The target is a SnoaL-like domain-containing protein from Pseudomonadota: MDKEEIRKIFSLLLVDHNPEEFFKYCTDDVKFILHPKHVAAGIYDKKSIFNLFEHLAKSFPHWSETIEKIYHDKEERIFITVSRGKSSTIQDLWDVHFLYYNEKNKIYRIEERIDTLHLAEGNIGPRI

The starting design is an 86-residue minibinder: NSVEERDGRPELHLRGKDGSTAILLFPVSERMRRLAREVAAVLNAGSPDAKERIERLAEEYKRRAPSPTDAEIAPHIGYMAVQALN

Predicted structure:
Amino acid sequence: MDKEEIRKIFSLLLVDHNPEEFFKYCTDDVKFILHPKHVAAGIYDKKSIFNLFEHLAKSFPHWSETIEKIYHDKEERIFITVSRGKSSTIQDLWDVHFLYYNEKNKIYRIEERIDTLHLAEGNIGPRI
Amino acid sequence: NSVEERDGRPELHLRGKDGSTAILLFPVSERMRRLAREVAAVLNAGSPDAKERIERLAEEYKRRAPSPTDAEIAPHIGYMAVQALN
Repeated sequence: MDKEEIRKIFSLLLVDHNPEEFFKYCTDDVKFILHPKHVAAGIYDKKSIFNLFEHLAKSFPHWSETIEKIYHDKEERIFITVSRGKSSTIQDLWDVHFLYYNEKNKIYRIEERIDTLHLAEGNIGPRI
Repeated sequence: NSVEERDGRPELHLRGKDGSTAILLFPVSERMRRLAREVAAVLNAGSPDAKERIERLAEEYKRRAPSPTDAEIAPHIGYMAVQALN
């Protein structure tokens, strides 16, 4: 699996908002892990992540992310993506993901590191 | 459905009827520990008004949140807990 393949696969989720298609490239036991300071902090299995995404879409209308940089650790089988997120209320939010894949090229673990302060400010609007 | 604690951080362990699982991580505070325990109690009681009870808890905790960041945690917890009823 190379950087252009992972860009296309992860964009199914980040850009196309098509988790069903994205999950075809994941193991059945894939885990999503959100940072403890995230408003939605937790560890979610494949079935529960649909509920998470549904709620996040309500909290951040018109959310999208553009992947700007991809790093690939071939020995550990990790892609690290650096993206910018935006919504109706957020501009240029930094978001980093670690995507772990196995020897069958299936994603089994996704960890997110996002600017949790910026995310929270965007959920309630800017303070003056 | 259970409330556990790791390094002082409350964890709400959810198991949906469809077999889905989620572990919701809470801020370290007595307020959030209480929310976790109250939500778990409502889910485990299994009453027909569980959804309405969870939604009231979430709104109450949102309204009384000590900061704008904390205010959005309770709606998320409520949403995920309601989904676990399904």

The site has two parts. The binder's third strand pairs, backbone to backbone, with target Ala41, Ile43 and Asp45. Its third helix lies across target Val39, Tyr44, Asn51 and His55 and reaches Asn123.

All structures here are computer-generated, and their binding effects are predicted, not measured. Each variant changes binder residues in the current lead, the best design so far.

## Variant 1

Leu24 and Leu25 both change to Ala, and Glu72 to Asp. The leucines rest on target Tyr44, Ala41 and Gly42, and Glu72 on target Asn123. Introducing these changes is predicted to lower binding sharply. No reliable pose emerges, perhaps because the strand loses hydrophobic bulk.

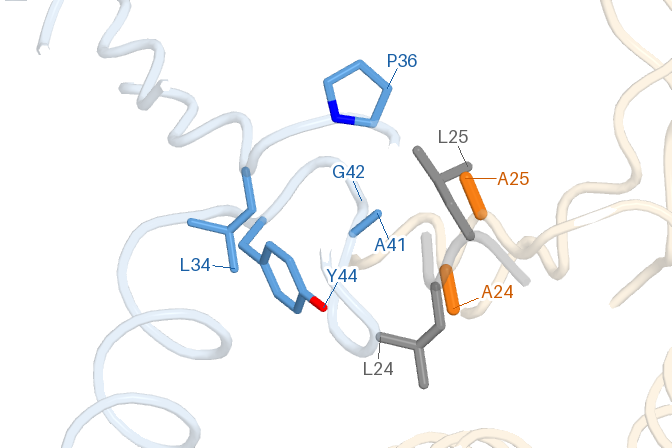
Leu24 and Leu25 to Ala, with old side chains gray, new ones orange, and target residues, including Pro36 and Tyr44, blue. Only one of the repeated predictions is pictured each time, with dashes for its possible hydrogen bonds; the text follows the consensus of the predictions, so the two can differ.

## Variant 2

Asp18, hydrogen-bonded through its backbone to target Lys47, changes to Asn. Leu25, on target Ala41 and Gly42, becomes Ile, and Glu72, on Asn123, becomes Gln. The bottom line is improved predicted binding, and all three changes carry forward.

Asn18 keeps the backbone bond, while Ile25 and binder Arg9 now reach target Pro36. Gln72 touches target Val39 and hydrogen-bonds to Asn123 and the Ala120 backbone. Either the snugger packing or the new amide could explain the gain.

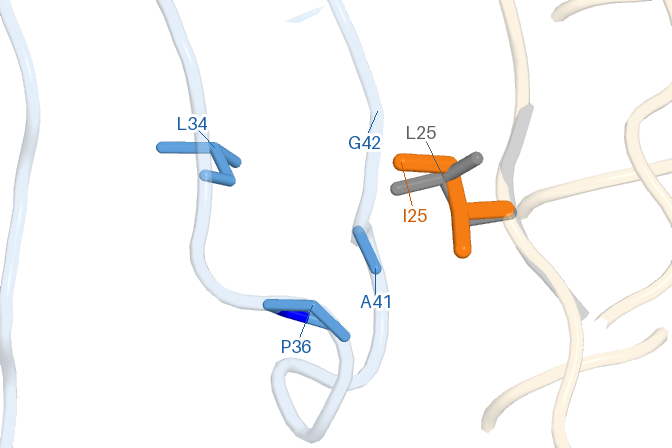
Leu25 to Ile beside target Pro36, Ala41 and Gly42.

## Variant 3

Ser20, against target Lys47 and Ser48, changes to Arg, and Ile23, against Ile43, to Val. Thr69 to Arg and Ile73 to Val replace residues that graze target Ala120 and Val39. Our screen predicts much weaker binding.

Arg20 gains a hydrogen bond to target Asn51, but Val23 no longer leans on Ile43, and binder Ile25 leaves target Pro36. The lost packing may outweigh the new bond.

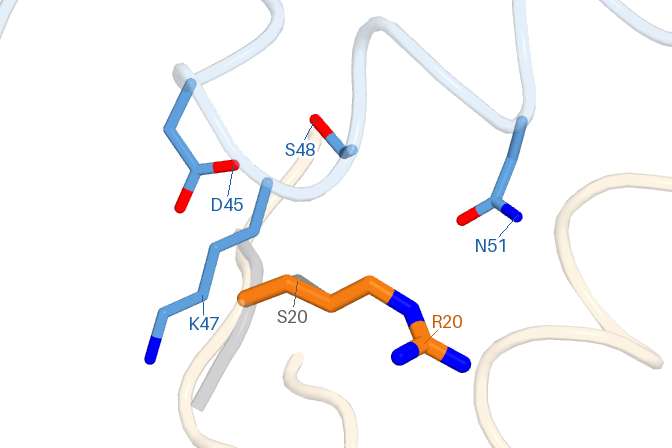
Ser20 to Arg near target Lys47, Ser48 and Asn51.

## Variant 4

Thr21, hydrogen-bonded to target Asp45 and Ser48, changes to Arg. Ile23 to Leu, Gln72 to Ile and Met80 to Ser alter partners of target Ile43, Asn123 and Tyr44, respectively. Introduced into the current lead, they produce a large predicted loss in binding. The binder cannot be placed with confidence, so the cause stays open.

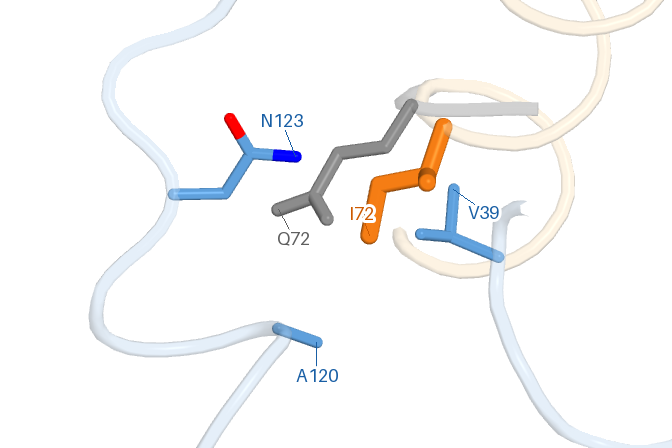
Gln72 to Ile, laid onto the earlier pose, with target Val39, Ala120 and Asn123.

## Variant 5

The changes are Thr21 to Met, Ala22 to Thr, Met80 to Gln and Gln83 to Tyr. Thr21 bonds to target Asp45, while the others cover Tyr44 and Asn51. This binder is expected to be far looser than the current lead. Its pose is uncertain, and both the lost hydroxyl and the added polarity over target Tyr44 are plausible causes.

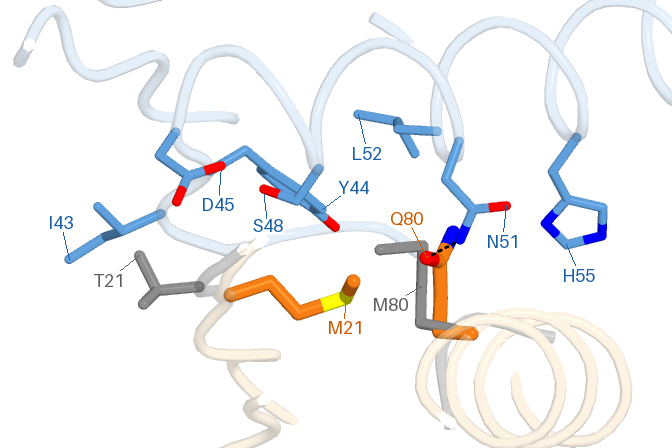
Thr21 to Met and Met80 to Gln around target Tyr44, Asp45 and Asn51.

## Variant 6

Gly19 to Tyr and Thr21 to Ile alter neighbours of target Asp45. Tyr79, lying on target Asn51, Glu54 and His55, becomes Arg. Introducing this set is expected to lower binding greatly, and no dependable pose results. Ile is branched like Thr but lacks its hydroxyl, which may contribute.

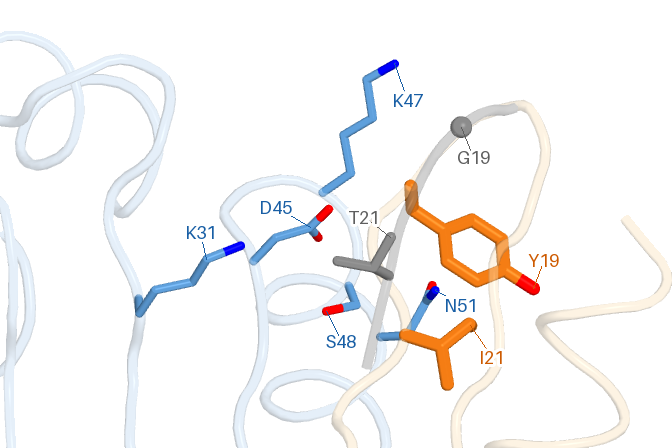
Thr21 to Ile and Gly19 to Tyr, laid onto the earlier pose, near target Asp45 and Lys47.

## Variant 7

Pro68 to Ser and Ala74 to Val alter residues without steady target contacts. Pro75, on target Pro126, becomes Ala, and His76, hydrogen-bonded to target Tyr44 and His55, becomes Asn. The computed verdict is improved binding, making this the current lead.

Asn76 keeps the His55 bond and trades Tyr44 for the target's Val39 backbone. Binder Met80 gains target Ser48 and Leu52, though Gln72 loses Ala120. The smaller Asn may let the helix settle differently, and removing prolines may steady it, but no change is tested alone.

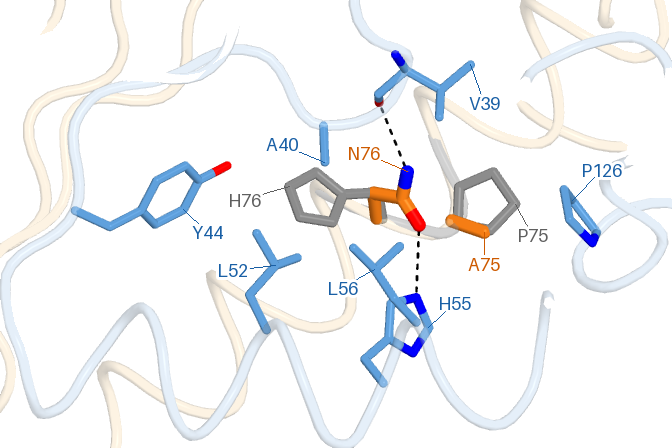
His76 to Asn and Pro75 to Ala among target Val39, Tyr44, His55 and Pro126.

## Variant 8

Ala22 changes to Ser, Ala75 to Gly, Asn76 to Gln and Gln83 to Phe. In that order, they touch target Tyr44, brush His55, bond to Val39 and His55, and touch Asn51. The screen predicts greatly weakened binding and finds no trustworthy pose. Gly may loosen the helix, and Gln may be too long for Asn's bonds.

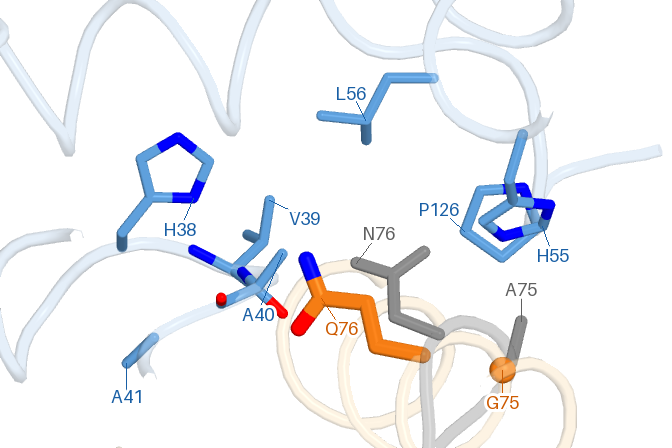
Asn76 to Gln and Ala75 to Gly, laid onto the earlier pose, near target Val39 and His55.

## Variant 9

Asn18, bonded to target Lys47, reverts to Asp, and Ile23, on Ile43, becomes Ala. Tyr79, on target Asn51 and His55, becomes Asn, and Ala71, with no steady partner, becomes Gly. In the current lead, these produce a steep modelled loss in binding.

Ala23 keeps only its backbone pairing, Asn79 loses target Asn51, and binder Asn76 loses its hydrogen bonds. The shorter side chains probably leave both strand and helix underpacked.

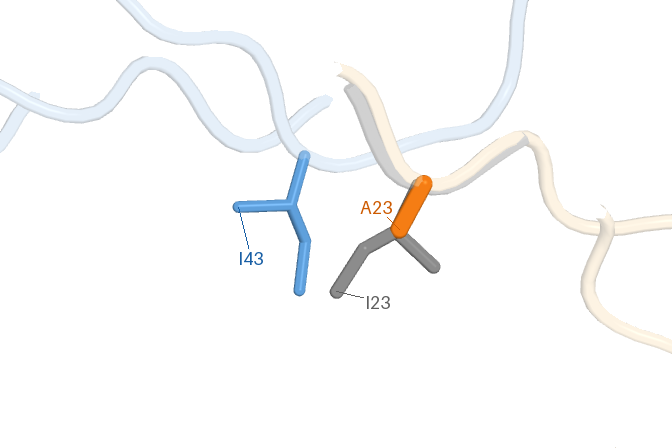
Ile23 to Ala opposite target Ile43.

## Variant 10

Ile23, on target Ile43, changes to Val, and Leu24, on Tyr44, to Ile. Ala71, clear of the target, becomes Pro. The prediction is a much looser binder than the current lead.

The contacts are unchanged and do not explain this. Proline may strain the helix.

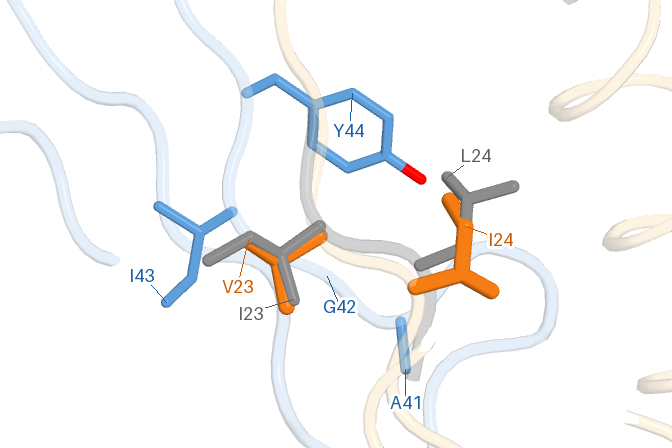
Ile23 to Val and Leu24 to Ile beside target Ile43 and Tyr44.

## Variant 11

Arg9, on target Pro36 and near the like-charged Lys37, changes to Leu. Ser20 to Lys and Ile73 to Ala alter partners of target Lys47 and Val39. Met80, nestled against target Tyr44, Ser48 and Leu52, becomes Trp. Introducing these is predicted to lower binding severely. With no convincing pose, crowding by Trp is only one possibility.

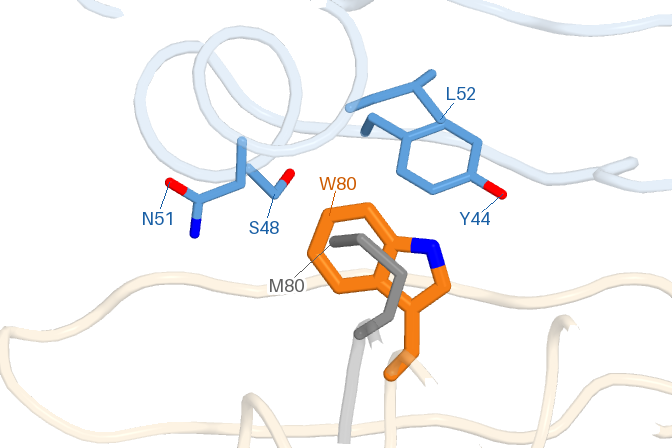
Met80 to Trp among target Tyr44, Ser48, Asn51 and Leu52.

## Variant 12

Thr21 to Val, Gln72 to Phe and Tyr79 to His replace residues hydrogen-bonded to target Asp45, Asn123 and Asn51. Binder Arg37, without steady target contact, becomes Glu. The upshot is far poorer predicted binding.

Phe72 reaches target Leu56, Ser59 and Phe60, but all those hydrogen bonds disappear. The added hydrophobic contact apparently cannot compensate.

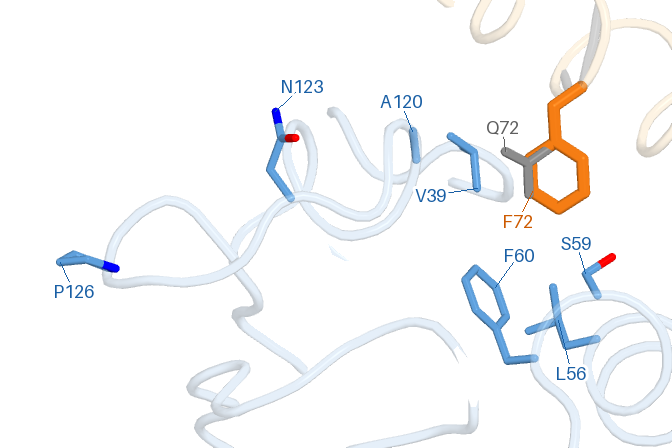
Gln72 to Phe with target Val39, Leu56, Phe60 and Asn123.

## Variant 13

Ile25, on target Pro36, Ala41 and Gly42, changes to Thr. Ala71, which has no partner, becomes Met, while Ala75 and Tyr79, both beside target His55, become Ile and Val. Our screen predicts markedly weaker binding.

Ile75 meets target Pro126, but Thr25 retains only backbone pairing and Val79 loses target Asn51. Position 25 seems to need nonpolar bulk.

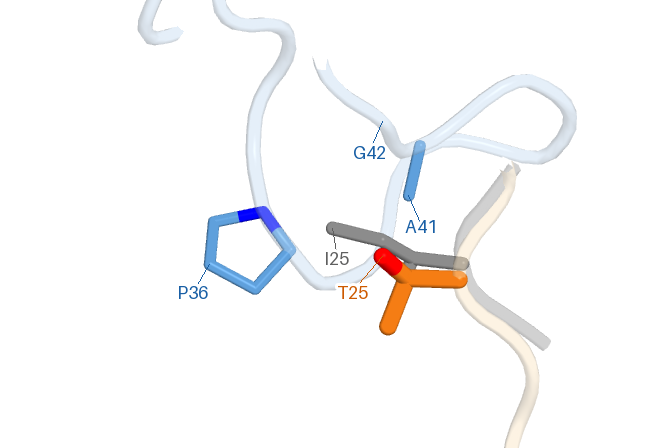
Ile25 to Thr beside target Pro36, Ala41 and Gly42.

## Variant 14

Ile25, reaching target Pro36, changes to Ser. Gln72 and Tyr79, bonded to target Asn123 and Asn51, become Trp and Phe. Placed in the current lead, these produce a large computed loss in binding.

Trp72 packs broadly and hydrogen-bonds to target Ser59 and Asn123. However, Ser25 misses Pro36 and Phe79 lacks the hydroxyl for Asn51, and these losses may dominate.

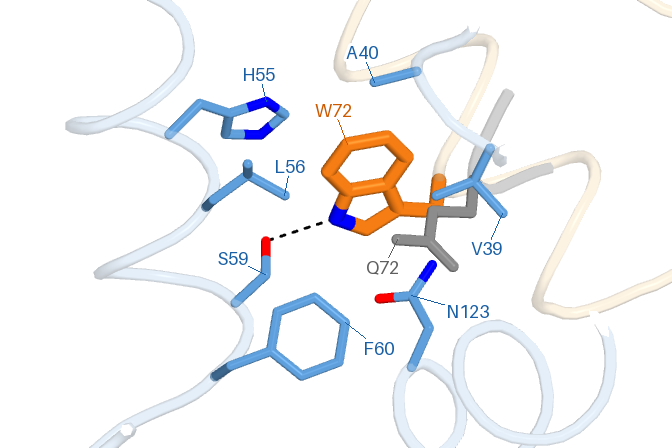
Gln72 to Trp among target Val39, His55, Ser59 and Asn123.

## Variant 15

Asn18 changes to Gln, Ile25 to Thr, Gln72 to Val and Met80 to Phe. Their target partners include Lys47, Pro36, Asn123 and Ser48, respectively. Modelled binding is far looser than for the current lead.

Of those contacts, only Lys47 survives, although Phe80 still covers target Tyr44 and Leu52. Losses on both strand and helix probably add up.

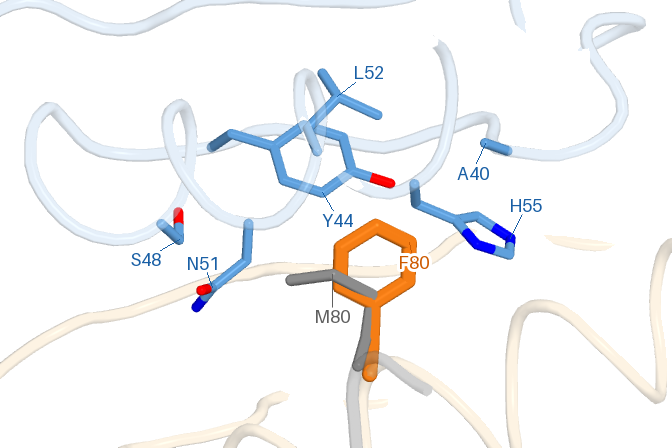
Met80 to Phe near target Tyr44, Asn51 and Leu52.

## Variant 16

Ile25, on target Pro36, Ala41 and Gly42, changes to Ala. Gln72, bonded to target Asn123, becomes Trp, and Asn76, bonded to Val39 and His55, reverts to His. Introducing these is predicted to lower binding substantially.

Trp72 spreads to target Ser59 and Pro126, and His76 regains Tyr44, but Ala25 touches only Ala41. Again, extra helix contacts seem unable to offset a thinly packed strand.

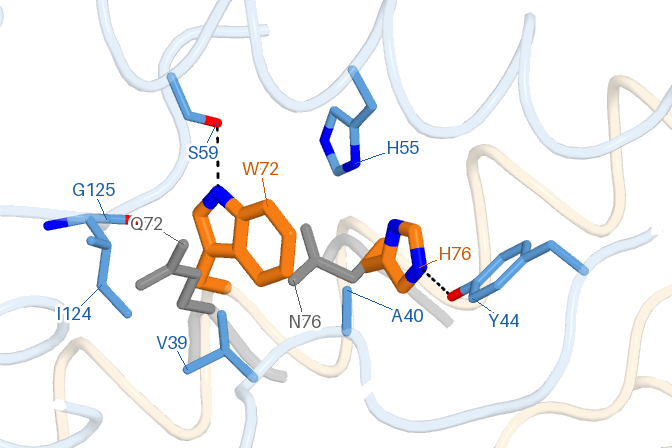
Gln72 to Trp and Asn76 to His with target Tyr44, His55, Ser59 and Ile124.

## What the target wants

The best design is variant 7, which includes variant 2's changes and is predicted to bind far better than the start: NSVEERDGRPELHLRGKNGSTAILIFPVSERMRRLAREVAAVLNAGSPDAKERIERLAEEYKRRAPSSTDAQIVANIGYMAVQALN

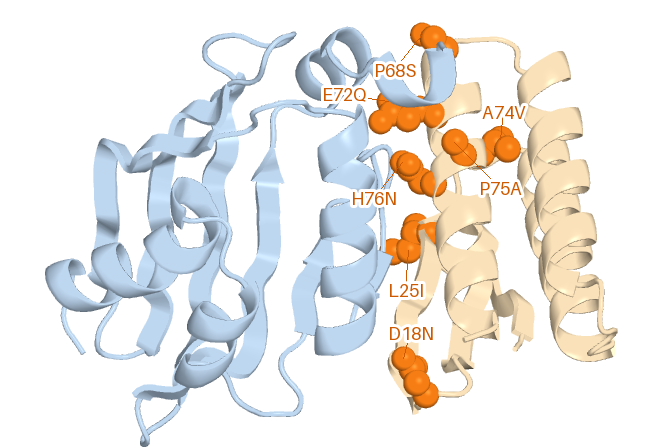
The final complex, with the target pale blue, the binder pale orange, and side chains that differ from the start as orange spheres.

Because changes always come in groups, preferences at single positions are inferences. On the binder strand, the predictions favor backbone pairing supported by well-fitted side chains. Thr21 offers a hydroxyl to target Asp45, Ile23 covers target Ile43, and Ala22 and Leu24 meet target Tyr44. Position 25 suits a bulky aliphatic residue, with Ile reaching target Pro36.

On the binder helix, they favor amides and a hydroxyl for polar partners: Gln72 for target Asn123, Asn76 for target His55 and the Val39 backbone, and Tyr79 for the target's Asn51 backbone. Flexible, nonpolar Met80 fits against target Tyr44 and Leu52.

The predictions argue against shrinking binder positions 23 and 25, removing the hydroxyls at 21 and 79, or making position 80 polar or aromatic. A large aromatic at 72 touches more of the target, yet every variant carrying one is predicted to bind far worse, so broader contact alone is a poor guide.